Redesigning a minibinder against an L,D-TPase catalytic domain-containing protein

Target sequence: MIFTATSDGRIDIAGREAACVLGRSGVLPAADKREGDGASPLGVWPLRRVLYRPDREAPPATGLPVVALKPDDGWCDAPGDPAYNRPVRLPYPASAEQMWREDRVYDLVVILGHNDDPPVSPMGSAIFLHLVQPDRSATAGCVAVSREDMLDLLARARPGDALAILPATPL

Starting binder sequence: NDDDDAANANYSPAERRERRRLFRQVMLRMMREEGHEREYERMFGGRTDDQPDPDADRFLNRHGDFVESYMRQ

Co-folded model of the target and the binder:
Amino acid sequence: MIFTATSDGRIDIAGREAACVLGRSGVLPAADKREGDGASPLGVWPLRRVLYRPDREAPPATGLPVVALKPDDGWCDAPGDPAYNRPVRLPYPASAEQMWREDRVYDLVVILGHNDDPPVSPMGSAIFLHLVQPDRSATAGCVAVSREDMLDLLARARPGDALAILPATPL
Amino acid sequence: NDDDDAANANYSPAERRERRRLFRQVMLRMMREEGHEREYERMFGGRTDDQPDPDADRFLNRHGDFVESYMRQ
């Protein structure tokens, strides 16, 4: 199954249209994306697995692999590092995002197959599908949905399914 | 049913085959460029242009302009 997010802030979940939020810089072709550019990568990205906050969420009902987050889970975003765009254990000697956030946006987070096989520096890192902020502010390149829509997507998702990120208007 | 079923009713079988073929060509090109050809084969392998594909039909009905524009590049 392909779930489809468009640059106008819409996502198709098995025929149901919902709202989503994308990168503050809009969308870019994946070949043009660079670390820190604030853009969501156009393309078709496999759904790898879902991570969740076990102190805040039950394990989600899904066909995807499910992994409980830990407080010391990190994600390396340092271009040139051997673990660029890969999970690491915190503290880490290079730049890494803390996955155990104070806000709720990673209470449910889907790892996407963007720049991951293998990762290429500096083509972008940490592009996930996650939960929206309460104010629905733009992301740094991730796609964000409501908790309700995330749970609906996860209930339908199976290994080999993908999120497509497309422009709202033809190129 | 929804708007997708109504839109599908407006196409001949031959037109729907051609639209599905174009969709698969776009998906292959996009996924191959990013190293995901194996995922493409898993998703679309064994499908033909003559077989119903609800994901493809939904995508074409909603994003046909994108498919056409992308293939012109």

The target is an L,D-TPase catalytic domain-containing protein from Alphaproteobacteria, or possibly one domain of it, and the binder has 73 residues. Binder helix 2 lies against target Ile2 and Gly43 to Trp45, while helix 3 reaches target Pro46, Arg48 and the loop at Gly113. Helix 4 runs from target Met1 and Asp12 across Leu166 to Pro170.

All structures are computed, as is each verdict on whether a change helps or harms binding; nothing is measured. Each design is compared with the parent sequence, meaning the best one so far, and all changes are in the binder.

1. Arg42Pro, Asp55Ala and Arg58Lys together greatly reduce predicted binding. In the parent sequence, Arg42 on helix 3 grazes target Pro159 and Gly160, while on helix 4 Asp55 meets target Met1 and Arg58 lies against target Ala14 and Gly15. The variant cannot be placed reliably on the target. Proline may disrupt helix 3, since it lacks a backbone amide hydrogen, but its effect cannot be separated from the others.

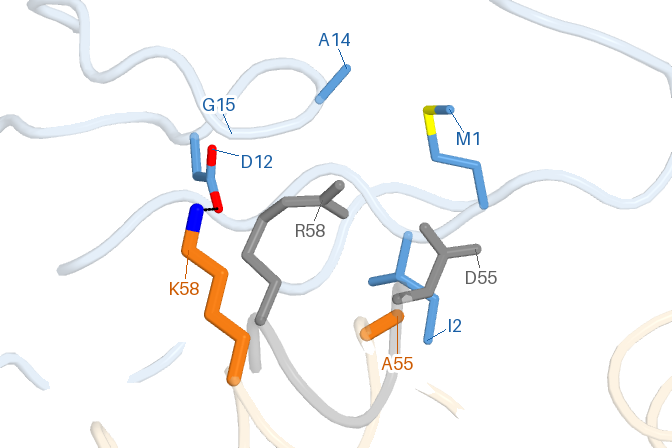
Arg58Lys and Asp55Ala, with old side chains in gray, new ones in orange, and target Met1, Ile2, Asp12, Ala14 and Gly15 in blue. Throughout, dashed lines are the polar contacts of just the one model drawn; the text follows the consensus of the predictions, so the two can differ.

2. Met31Ile with Arg42Ile is computed to be strongly unfavorable. Met31 on helix 2 originally rests on target Val44, and Arg42 sits at the rim of the site. No dependable complex emerges to show the new contacts. Isoleucine branches close to the backbone, so it may suit these helices less well and lack the reach of methionine.

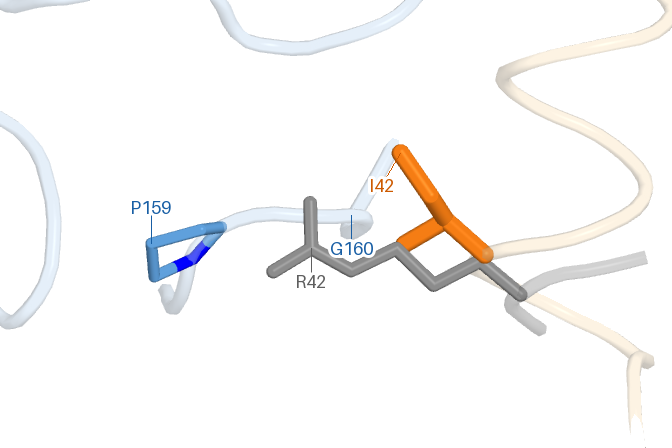
Arg42Ile beside target Pro159 and Gly160.

3. His36Gln with Met43Trp is predicted to weaken binding severely. On helix 3 of the parent sequence, His36 contacts target Trp45 and Pro46 and hydrogen-bonds to the backbone of target Gly113. Met43 sits against target Ile2 and Asp161. Tryptophan may be too bulky there, though the variant's binding mode is uncertain and either change could be responsible.

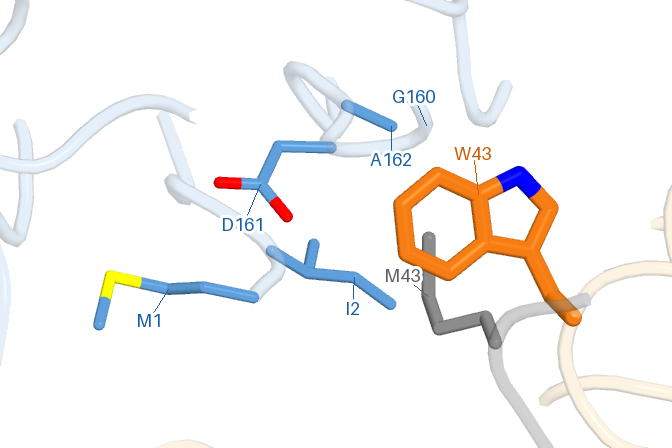
Met43Trp with target Met1, Ile2 and Gly160 to Ala162.

4. With Gln73Trp, predicted binding is reduced. The terminal glutamine has no lasting contact with the target, whereas tryptophan reaches target Leu171. This added hydrophobic contact does not explain the decline.

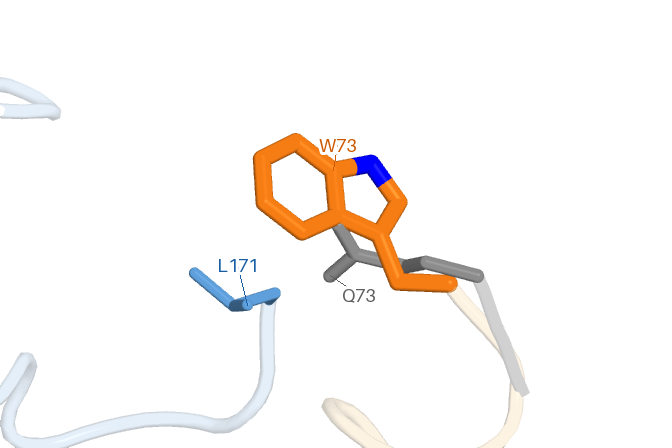
Gln73Trp next to target Leu171.

5. Phe66Asp is computed to be highly unfavorable. The phenyl ring on helix 4 covers target Leu166 and Pro167, and with aspartate no convincing bound arrangement is found. A short, charged side chain is probably a poor partner for this nonpolar patch.

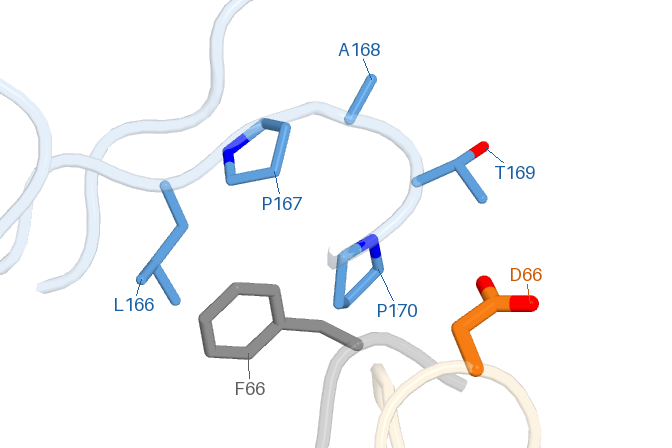
Phe66Asp along target Leu166 to Pro170.

6. Phe66Ala sharply reduces predicted binding. Alanine is uncharged and favors helices, yet the binder again has no reliable placement. Taken with design 5, this suggests that losing the large ring over target Leu166 and Pro167 is costly even without an added charge.

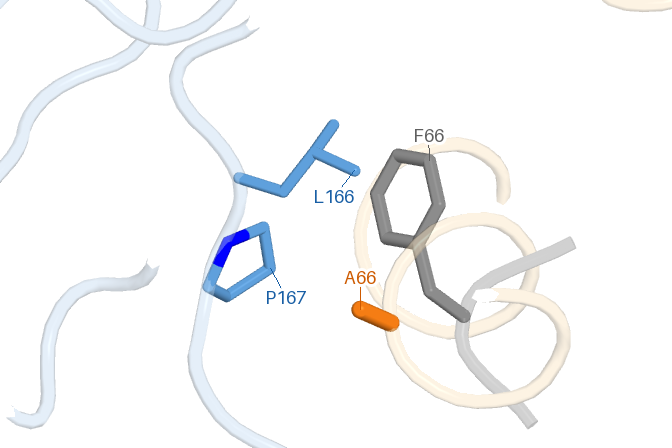
Phe66Ala facing target Leu166 and Pro167.

7. Glu39Asp is predicted to strengthen binding. This helix 3 residue keeps both its contact with target Pro46 and its salt bridge to target Arg48. The gain comes even though Asp39 lies near the like-charged target Asp117 and binder His36 no longer nestles against target Gly113. The shorter acid may hold the salt bridge with less loss of flexibility. This design becomes the parent sequence.

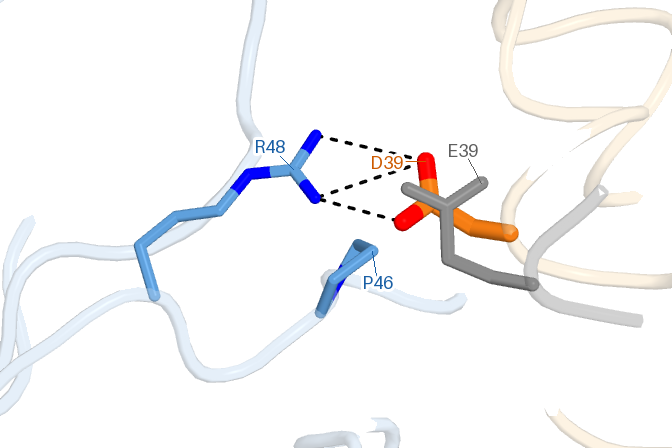
Glu39Asp with target Pro46 and Arg48.

8. Combining Phe44Ser, Arg62Tyr and Asp65Phe greatly reduces predicted binding. Beforehand, Phe44 on helix 3 brushes target Ile2, and Asp65 on helix 4 touches target Pro170. Arg62 forms a salt bridge with target Asp12 and a hydrogen bond to the backbone of target Gly15. Tyrosine cannot replace that charge pairing, which is one plausible cause, but there is no trustworthy complex to inspect.

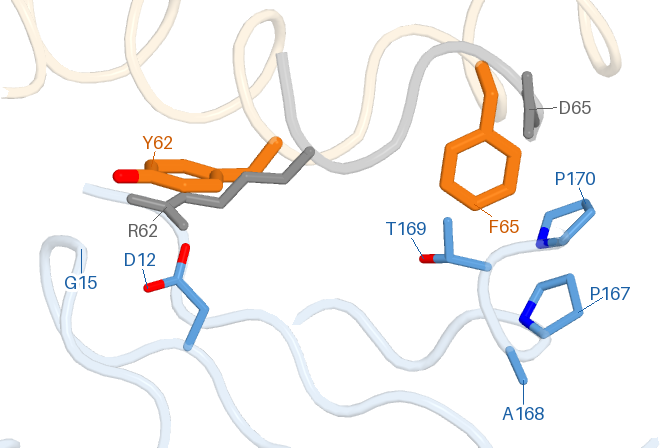
Arg62Tyr and Asp65Phe with target Asp12, Gly15 and Pro167 to Pro170.

9. Phe23Tyr is computed to be unfavorable. Either ring on helix 2 only skims target Ile2, but binder Met27 loses contact with target Val44, and binder Met43 with target Ala162. The hydroxyl may disturb nearby packing enough to outweigh any relief from binder Asp39 moving away from target Asp117.

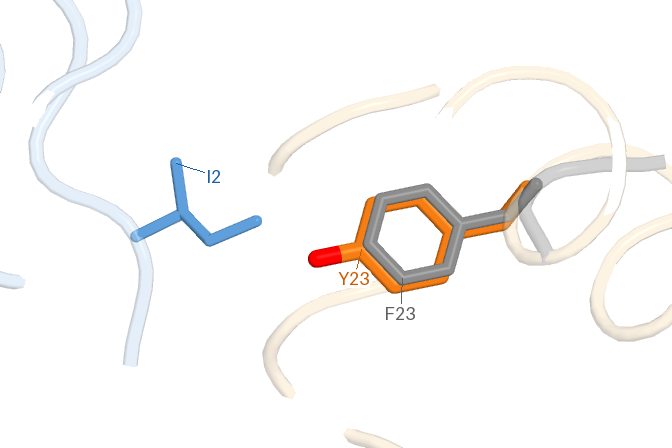
Phe23Tyr near target Ile2.

10. With Glu34Gln, His36Asn and Met43Leu, predicted binding is improved. Gln34 on helix 2 stays against target Trp45 and now also touches target Val44, hydrogen-bonding to its backbone. An amide can donate a hydrogen bond where a carboxylate cannot. Asn36 gives up target Trp45 but retains Pro46 and the bond to the Gly113 backbone. Leu43 keeps target Ile2 and trades Asp161 and Ala162 for Met1, while binder Arg42 settles onto target Pro159 and Gly160. The new hydrogen bond may contribute, although no change is tested alone. All three are carried forward.

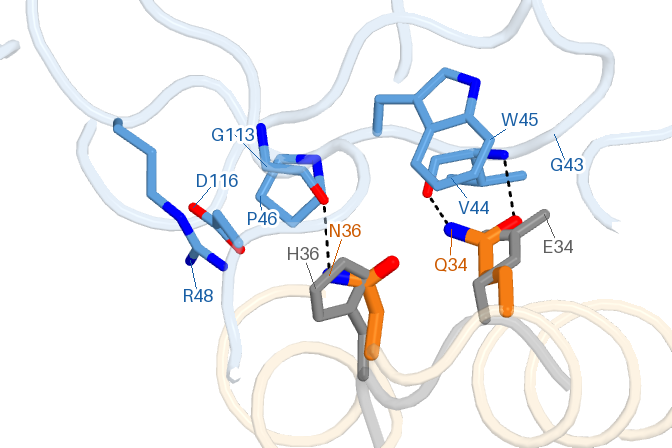
His36Asn and Glu34Gln among target Gly43 to Pro46, Arg48, Gly113 and Asp116.

11. Tyr11Leu with Gln25Glu is computed to be favorable. Neither position 11, in a loop, nor position 25, on helix 2, makes a persistent target contact before or after. Elsewhere, binder Arg58 gains a salt bridge to target Asp12. The effect is presumably indirect, and the contacts do not show how it arises. Both changes enter the parent sequence.

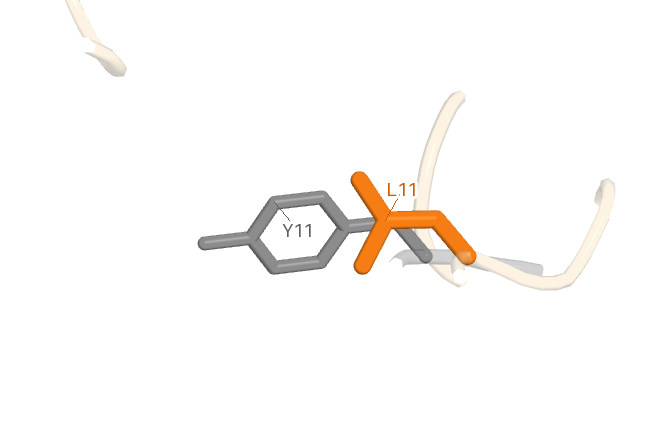
Tyr11Leu, with no target residue near enough to be shown.

12. Asn36Glu with Arg38Tyr is predicted to weaken binding greatly. Glu36 loses the hydrogen bond to target Gly113, sits near the negative target Asp116, and pairs with target Arg48. Binder Asp39 meanwhile loses both Arg48 and Pro46. Also on helix 3, Tyr38 gives up the arginine's salt bridge to target Asp117 and finds no replacement. New contacts elsewhere, including a backbone hydrogen bond between binder Arg42 and target Met1, do not compensate. Together the changes probably leave this helix too negative for the acidic target loop.

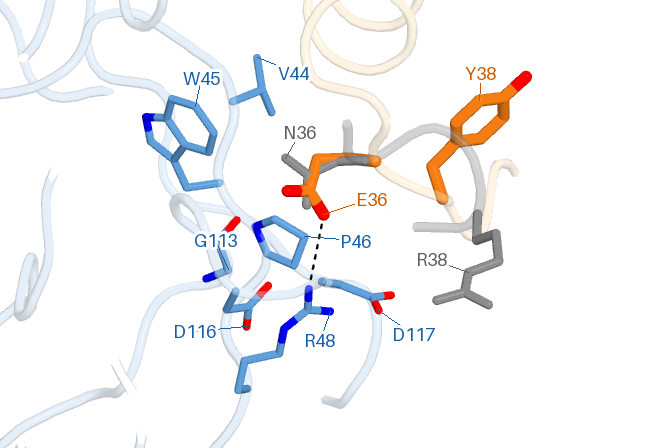
Asn36Glu and Arg38Tyr with target Val44 to Pro46, Arg48, Gly113, Asp116 and Asp117.

13. For Arg42Glu, Leu43Ile and Asp55Glu together, predicted binding is reduced. Glu42 keeps target Gly160 but loses Pro159, and Ile43 leaves target Met1 and Ile2 for Gly160. Glu55 preserves the aspartate's contacts with target Met1 and Ile2, including the hydrogen bond to the Ile2 backbone. Binder Asn36 also slips off target Pro46, and binder Arg58 off target Ala14. Looser packing along helix 3 seems the likeliest explanation.

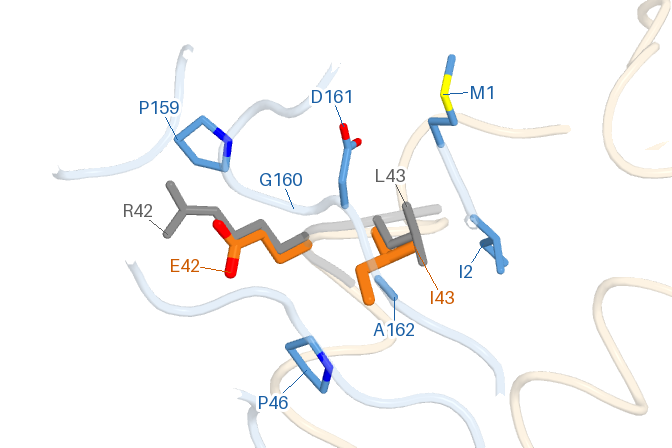
Leu43Ile and Arg42Glu with target Met1, Ile2, Pro46 and Pro159 to Ala162.

14. Val26Phe is computed to be unfavorable. Neither side chain at this helix 2 position engages the target steadily, but binder Asp55 loses its contact and hydrogen bond with target Ile2. The larger residue may shift how the binder's helices fit together.

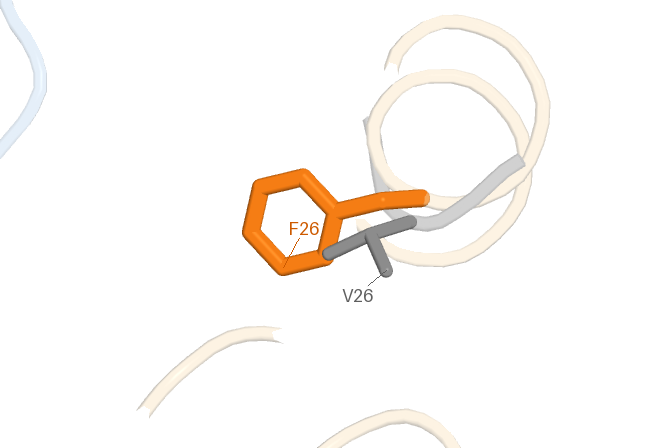
Val26Phe, with no target residue within drawing distance.

15. Arg58Glu with Ser69Asn is predicted to weaken binding. At position 58, a salt bridge to target Asp12 and a contact with Ala14 give way to two neighboring negative charges. Farther along helix 4, Asn69 loses the serine's hydrogen bond to the backbone of target Leu171. Among other shifts, binder Asp55 moves its hydrogen bond from target Ile2 to Met1, and binder Asp65 leaves target Pro170. Repulsion and the lost bond could both contribute.

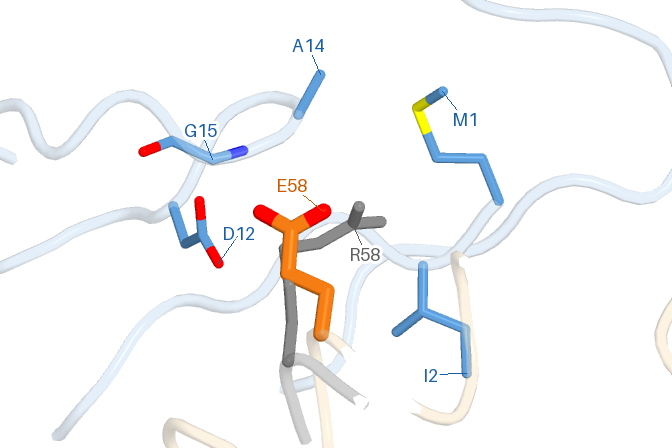
Arg58Glu with target Met1, Ile2, Asp12, Ala14 and Gly15.

The best sequence is design 11, which carries Tyr11Leu, Gln25Glu, Glu34Gln, His36Asn, Glu39Asp and Met43Leu. Its predicted binding is greatly improved over the start, and its interface is modelled with confidence.

Final binder sequence: NDDDDAANANLSPAERRERRRLFREVMLRMMREQGNERDYERLFGGRTDDQPDPDADRFLNRHGDFVESYMRQ

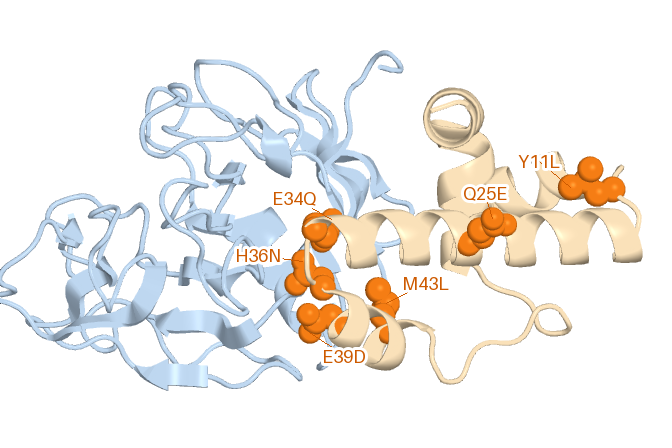
The whole final complex, with the target in pale blue, the binder in pale orange, and side chains that differ from the start as orange spheres.

Against this target, the predictions favor nonpolar side chains over three patches. Binder Met27, Met30 and Met31 cover target Val44, binder Phe23 and Leu43 meet target Ile2, and binder Phe59 and Phe66, joined by His63, cover target Leu166. The large ring at position 66 has the most direct support, since it is replaced on its own.

Around these patches, the predictions favor complementary charges: a short acid at binder position 39 for target Arg48, arginine at 38 for target Asp117, and arginines at 58 and 62 for target Asp12. Binder Gln34, Asn36, Asp55 and Ser69 add hydrogen bonds to the target backbone at Val44, Gly113, Ile2 and Leu171, respectively. Apart from Asp39, these preferences rest on combined changes and modelled contacts.

The predictions argue against a small residue at binder position 66, tyrosine at 23, and bulky aromatics at 26 or 73. More tentatively, they disfavor proline within helix 3 and acids at binder positions 36 and 58, which face target Asp116 and Asp12.